Client: A lysine on one helix of my target, a putative pre-16S rRNA nuclease from Alphaproteobacteria, puts a positive charge beside a hydrophobic patch.

The target sequence is: MIFEKVSELMRTFPKGSRLLGLDVGKKNIGIAISDLGLKIASPNSNLKRTKLKKDIESLEQIILDKNIGGLICGLPIKLDGSEGKACQSTRQFAKDVNAELSIGISFWDERLSTVAVERVLIQEANLSRQRRSQIVDKVAAVYILQSALDYLSSN

The starting minibinder is: NEIETLRKITDELFKYFKGDPEARLKAMIMMVLVNEILEAEEKIEEEEDDDDEEVEENEEYIEPLLKLLMKLIKKLLKKVENQ

This is the structural model for those sequences.
């Protein structure tokens, strides 16, 4: 099932499971994982996308291996609050996952994460573009999940 | 004196700068760097006897990440001192 709000996802969330945060990109999916207490997000992996079916199979393996009870997809909403093609792609990915896997999915507004992370990396390090991109994806996923976890702790 | 010490420092800085979005973002980057370094070190231990070229490649992968991690730690610690 797909929920617009994280609080709605939590109503059906299996006890003792973890949350997974996803930064869904064109070429990669950044993946972060919560602790069992749902307090702290940490980096998990960076999934290189190939075909949708294989992407979903890889995600299913993580869900099973890590006992994941719900997914939180970042929505790359524009700074003016509107949803463009990137948001539509993320929403479509969530629909495709929901069609194949029995897991709750919700969204989190991620307007500022990627640009800010990239700026710090360019400013502070002389890393290759490929290495920066992989780090940016992982940090973005952690940011998405941690922001959602902070919200859940406060409400 | 080890990457685990840097992990603890990273966690404390993340908590300290709870109300500072820029500092928290740097701490999140540090968390990812710690994880990347730990994963690379694990690969080195698995390969140490059989493949000197793979060990050398992983060490070259770690060095710039560790430099960045230390640079960010120093910046955040200096920010603590100035508050």
């Amino acid at each position: 099932m797909i929920f617009e709000k994280v609080s709605e996802l939590m109503r059906t969330f299996p006890k003792g499971s973890r949350l997974l945060g996803l930064d869904v990109g064109k070429k990669n999916i950044g993946i972060a994982i919560s602790d069992l207490g749902l307090k702290i997000a940490s980096p998990n992996s960076n999934l290189k996308r190939t075909k949708l079916k294989k992407d979903i199979e890889s995600l299913e393996q993580i869900i099973l291996d890590k006992n994941i009870g719900g997914l939180i997809c970042g929505l790359p909403i524009k700074l003016d609050g509107s949803e463009g093609k990137a948001c539509q792609s993320t929403r479509q990915f969530a629909k495709d996952v929901n069609a194949e896997l029995s897991i709750g999915i919700s969204f989190w507004d991620e307007r500022l994460s990627t640009v800010a992370v990239e700026r710090v990396l360019i400013q502070e390090a002389n890393l290759s573009r490929q290495r920066r991109s992989q780090i940016v994806d992982k940090v973005a996923a952690v940011y998405i999940l941690q922001s959602a976890l902070d919200y859940l702790s406060s409400n | 004196n080890e990457i685990e010490t840097l992990r603890k420092i990273t966690d404390e800085l993340f908590k300290y700068f709870k109300g500072d979005p820029e500092a928290r973002l740097k701490a999140m980057i540090m968390m990812v760097l710690v994880n990347e370094i730990l994963e690379a070190e694990e690969k080195i231990e698995e390969e140490e006897d059989d493949d000197d070229e793979e060990v050398e490649e992983n060490e070259e992968y770690i060095e710039p990440l560790l430099k960045l991690l230390m640079k960010l730690i120093k910046k955040l610690l200096k920010k603590v001192e100035n508050q």

Consultant: That is target Lys138, which faces binder helix 2. Binder helix 3 runs past target Glu124 and the loop after it. All structures and changes in binding here are computed predictions, with no measurement to confirm them. The starting binder is the current lead, and edits carry forward only when a design ranks higher.

Client: What does E36K/E39L, on helix 2, do?

Consultant: Predicted affinity decreases sharply. Binder Glu36 forms a salt bridge with target Lys138, and Glu39 sits close by. The new Lys36 reaches target Gln134 and Ile135 but brings a like charge near Lys138, which Leu39 only grazes. Repulsion is a likely cause, though the two edits are not separated.

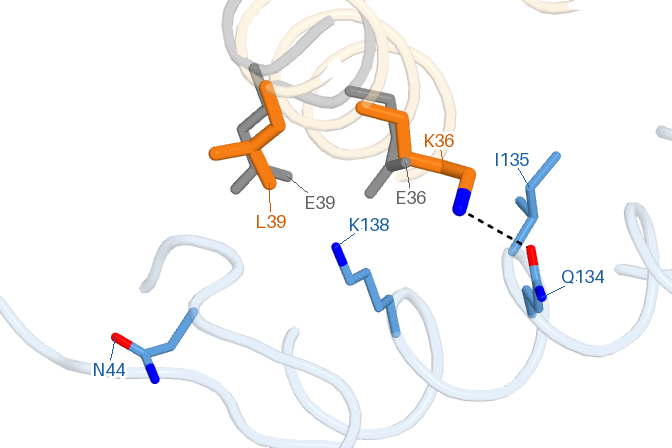
E36K/E39L near target Asn44, Gln134, Ile135 and Lys138, with old side chains gray, new ones orange and target residues blue. Only one of the repeated predictions is pictured each time, with dashes for its possible hydrogen bonds; the description keeps to bonds found in a majority of the models.

Client: And K67R, on helix 3?

Consultant: It ranks about level with the current lead. Neither lysine nor arginine makes lasting contact with the target there.

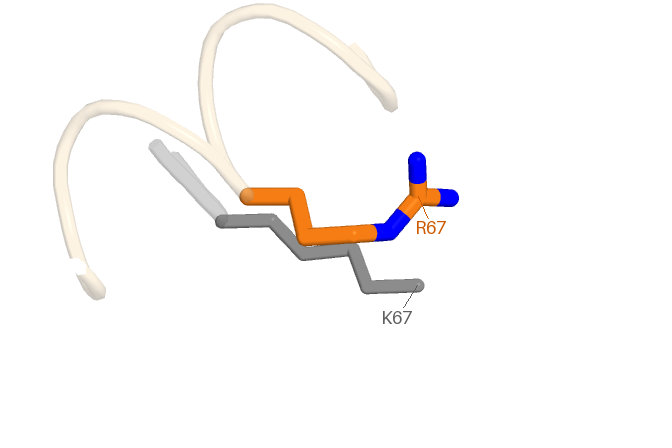
K67R, with no target residue close enough to draw.

Client: How about M28L/K75N, on helices 2 and 3?

Consultant: That design ranks lower. Binder Leu28 keeps methionine's contacts with target Tyr143 and Gln146 and adds Val142. However, the salt bridges from binder positions 75 and 71 to target Glu124 disappear, while binder Lys26 gains one. Either the branched leucine or the altered charge pairing could be responsible.

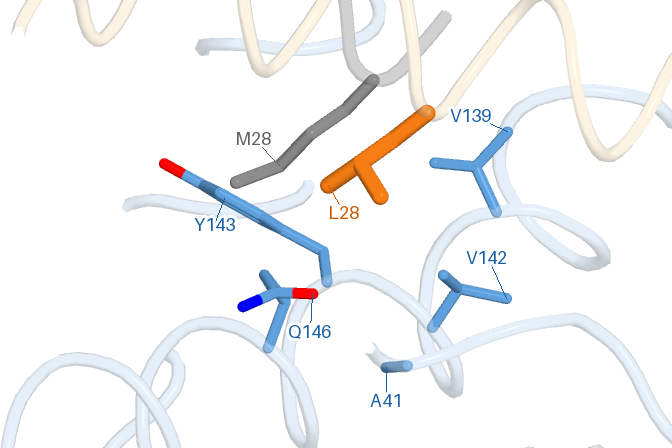
M28L beside target Val142, Tyr143 and Gln146.

Client: What about N58E, on helix 3?

Consultant: Predicted affinity is essentially unchanged. With or without the charge, this position has no steady target partner.

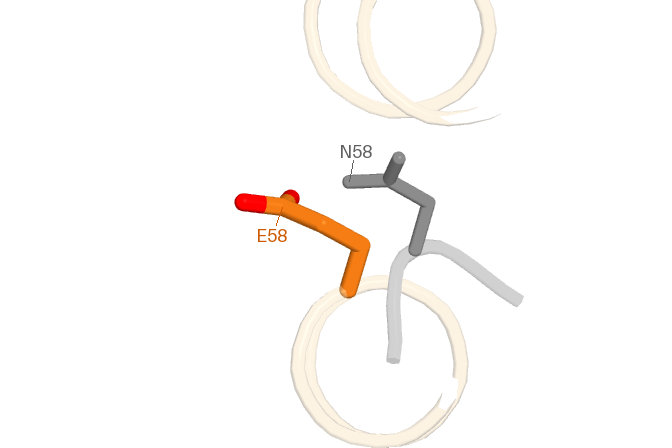
N58E, with no target residue in drawing range.

Client: How does L33M/L65R fare?

Consultant: The predicted effect is negative. On helix 2, Met33 rests against target Ile135, which leucine only brushes. On helix 3, Arg65 gives up leucine's faint contacts with target Leu127 and Arg131. Binder Ile29 also loses its packing against target Val117, as does binder Tyr61 against Arg131. A positive charge may sit poorly near that target arginine.

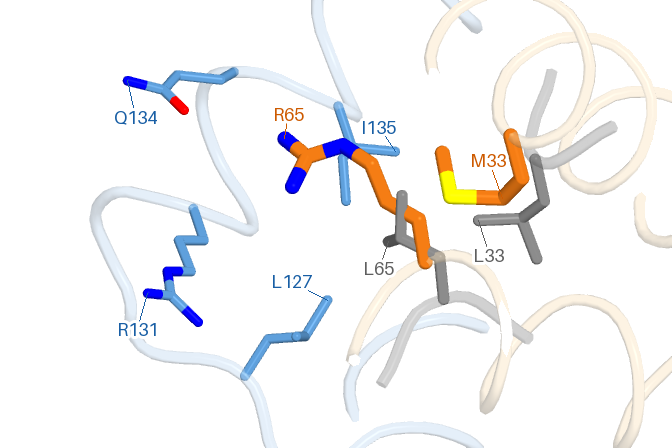
L33M/L65R with target Leu127, Arg131, Gln134 and Ile135.

Client: And K71R/K75M, both on helix 3?

Consultant: The ranking hardly moves. Binder Arg71 reproduces lysine's salt bridge and backbone hydrogen bond to target Glu124. Met75 still touches that glutamate but cannot pair with its charge, and binder Leu72 loses contact with it. The salt bridge from position 75 therefore seems dispensable here.

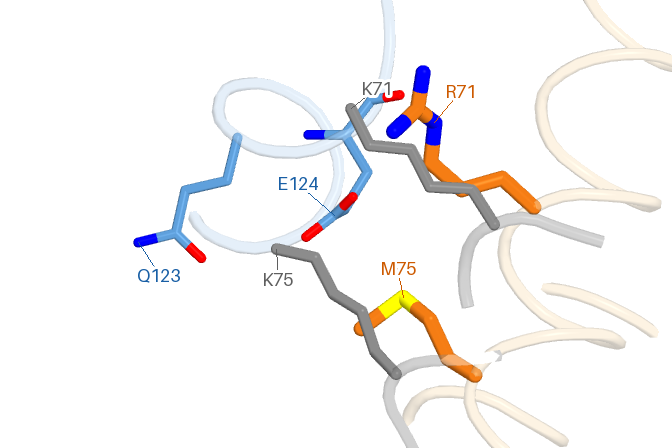
K71R/K75M beside target Gln123 and Glu124.

Client: What happens with P64T, on helix 3?

Consultant: Predicted affinity increases, and this design becomes the current lead. Proline only skims target Leu127 and Arg131, whereas threonine settles against Leu127 in the loop. Binder Val32 and Glu36 now reach target Ile135, and binder Asn35 hydrogen-bonds to target Lys138, although some packing against Lys138 and Glu124 goes. Proline constrains the backbone and lacks an amide hydrogen, so replacing it may let the helices seat better.

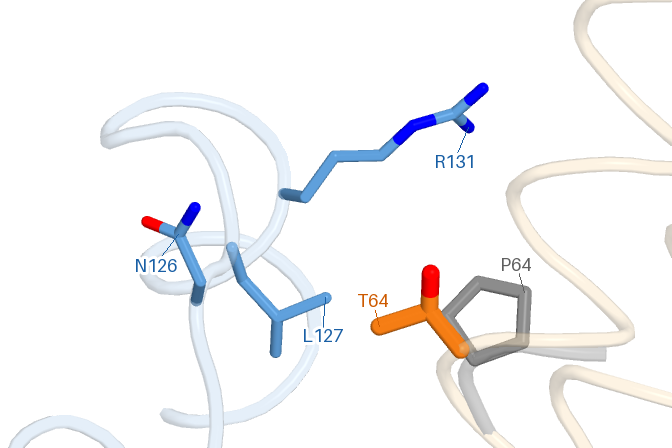
P64T near target Asn126, Leu127 and Arg131.

Client: And E81A, near the end of helix 3?

Consultant: The predicted effect is neutral. Neither side chain engages the target, and a lost contact between binder Phe14 and target Ile40 carries no evident cost.

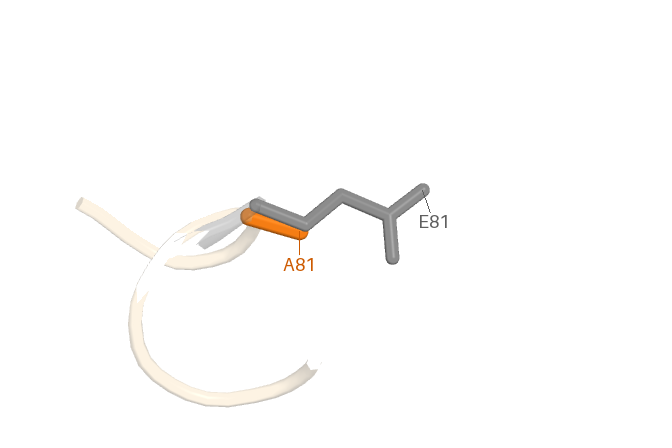
E81A, with the old binder laid onto the new pose and no target residue near enough to draw.

Client: What does L68E/L72V do on that helix?

Consultant: It ranks far lower. Binder Leu68 lies against target Glu124 and Ala125, while Glu68 meets Ala125 and Asn126, hydrogen-bonding to the latter's backbone. Binder Val72 gains contact with target Glu124, but binder Tyr61 and Thr64 both lose target Leu127. Replacing a hydrophobic residue with an acid near Glu124 plausibly disturbs the fit along the loop, though valine may contribute.

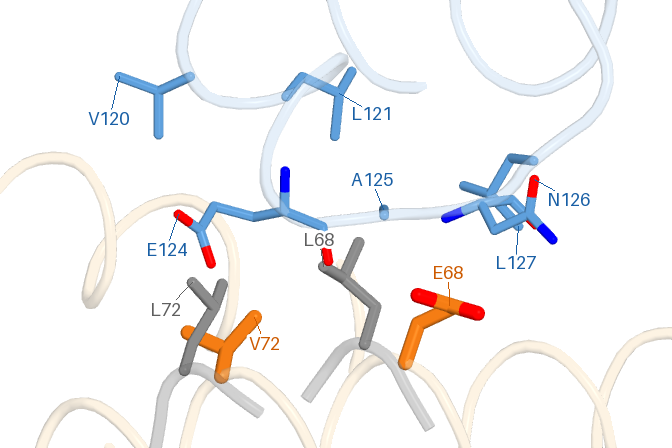
L68E/L72V with target Val120, Glu124, Ala125, Asn126 and Leu127.

Client: How about M31K/L65Q, on helices 2 and 3?

Consultant: Predicted affinity is much lower. Binder Lys31 touches target Ser42 and Pro43 as methionine does, but Gln65 loses leucine's contact with target Leu127. The binder shifts, separating its Ile29 from target Val117 and Val139, and its Val32 from target Pro43. Both edits make a hydrophobic position polar, so either could drive this.

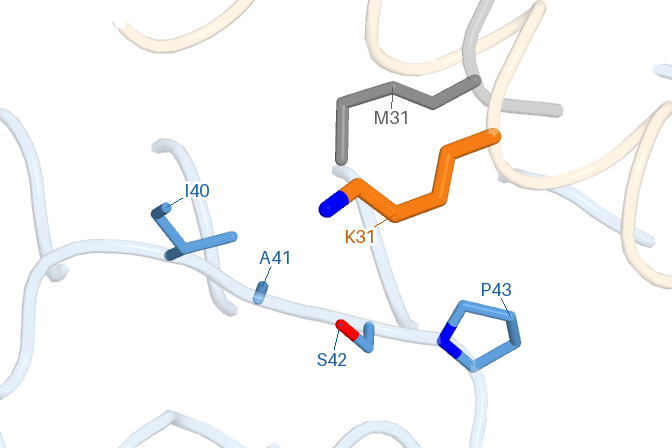
M31K beside target Ile40, Ala41, Ser42 and Pro43.

Client: And M28Q/Y61F, on the same two helices?

Consultant: It ranks about the same. Binder Gln28 retains target Val142 and Tyr143 while losing Gln146. Phe61 lies against target Leu127 and Arg131 just as tyrosine does, suggesting that the hydroxyl is unnecessary.

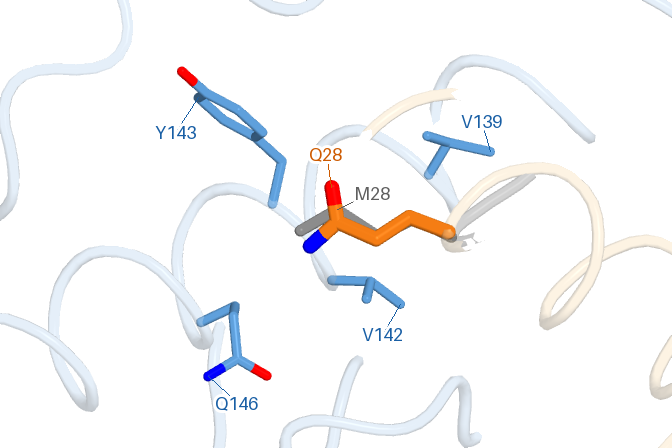
M28Q with target Val139, Val142, Tyr143 and Gln146.

Client: What does K67R do now that binder Thr64 is present?

Consultant: Again, predicted affinity holds steady. Both side chains still lack a stable target contact.

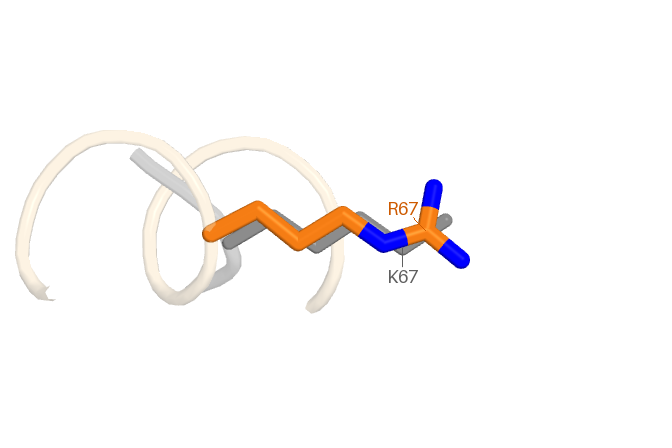
K67R, with no target residue near enough to show.

Client: What about E39A, on helix 2?

Consultant: Predicted affinity decreases. In the current lead, binder Glu39 forms a salt bridge with target Lys138. Alanine removes it, and binder Asn35 trades its hydrogen bond to that lysine for one to the backbone of target Pro43. As a single edit, this supports the value of an acid facing Lys138.

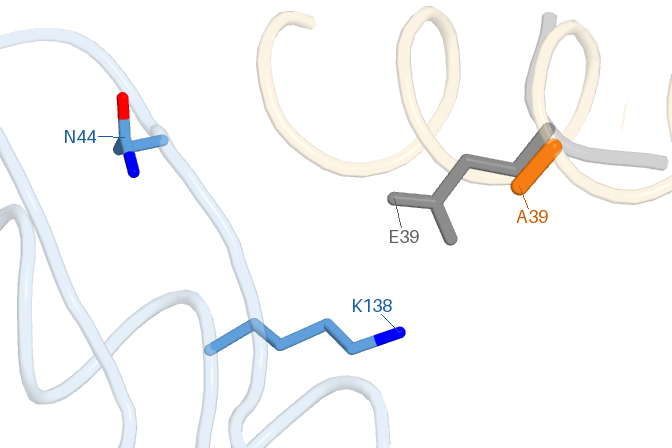
E39A near target Asn44 and Lys138.

Client: How does Y61H/K75R, on helix 3, turn out?

Consultant: The predicted effect is strongly negative. Binder His61 touches and hydrogen-bonds to target Arg131 but lacks tyrosine's contact with Leu127. Arg75 preserves the salt bridge to target Glu124, while binder Asn35 loses its bond to target Lys138. The smaller, more polar ring is the likelier cause, though it is not isolated.

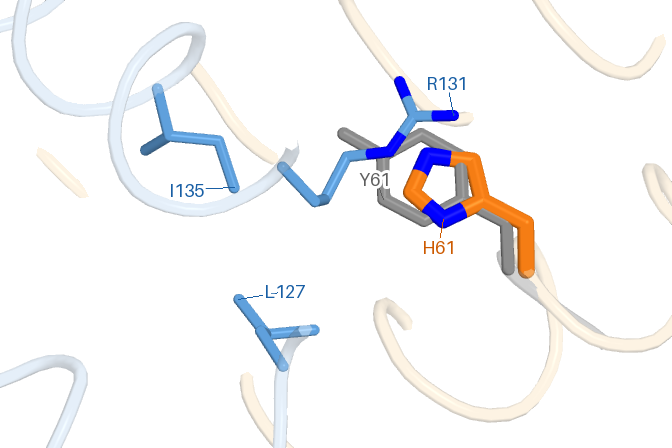
Y61H beside target Leu127, Arg131 and Ile135.

Client: And K71S, on the same helix?

Consultant: There is little change in predicted affinity. Binder Lys71 hydrogen-bonds to the backbone of target Glu124, and serine also bonds to that residue. A long, charged side chain appears optional here.

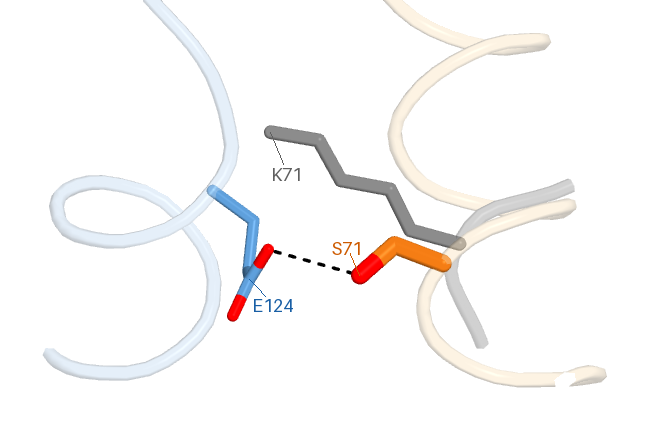
K71S next to target Glu124.

Client: What about I29L/N35Q, on helix 2?

Consultant: This design ranks higher and becomes the current lead. Binder Leu29 keeps target Val117 and Val139 but lets go of Val120. Gln35 retains asparagine's contact with target Pro43 and hydrogen bond to Lys138, and adds bonds to the backbone of target Pro43 and Asn44. Its extra methylene may help it span strand and helix, although the credit cannot be split between the edits. Meanwhile, binder Thr64 replaces Leu68 against target Ala125.

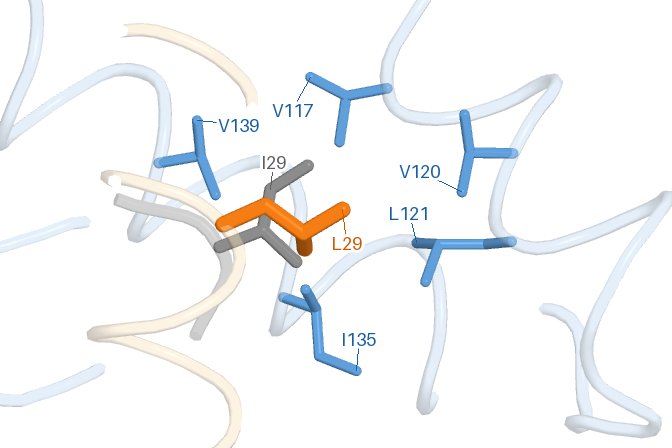
I29L among target Val117, Val120, Leu121, Ile135 and Val139.

Client: Which design is best overall?

Consultant: The one carrying I29L/N35Q/P64T, which ranks far higher than the start and has a confidently predicted interface.

Its sequence is: NEIETLRKITDELFKYFKGDPEARLKAMLMMVLVQEILEAEEKIEEEEDDDDEEVEENEEYIETLLKLLMKLIKKLLKKVENQ

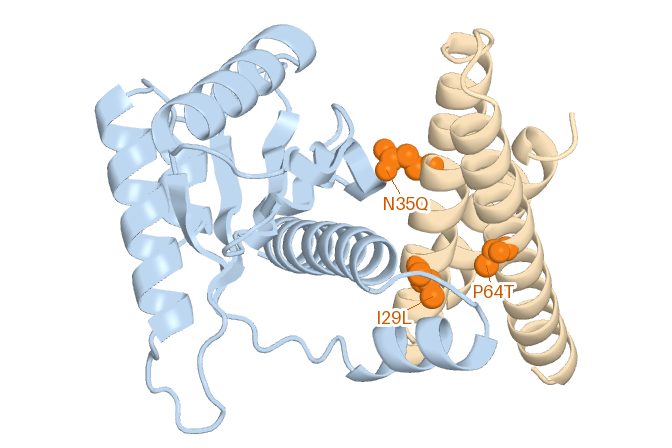
The final complex, with the target pale blue, the binder pale orange and the I29L/N35Q/P64T side chains as orange spheres.

Client: So what does this target want from a binder?

Consultant: The predictions favor a largely hydrophobic face on helix 2, with binder Leu29, Met31 and Val32 covering target Val117, Val139, Ile135 and Pro43. Beside it, they favor binder Glu36 and Glu39 paired with target Lys138, and binder Gln35 linking that lysine to the strand backbone.

On helix 3, they favor threonine over proline at 64, tyrosine or phenylalanine at 61, and leucines at 65 and 68, together covering the target from Glu124 to Leu127. Binder positions 58, 67, 71 and 81 tolerate the substitutions tried, while 28 and 75 give mixed results in paired edits. Binder Phe14 and Arg24 also contact the target, but their importance is untested.

The predictions argue against removing acids or adding positive charge near target Lys138. Less certainly, because those edits come in pairs, they disfavor polar replacements at binder positions 31, 61, 65 and 68, especially where contact with target Leu127 is lost.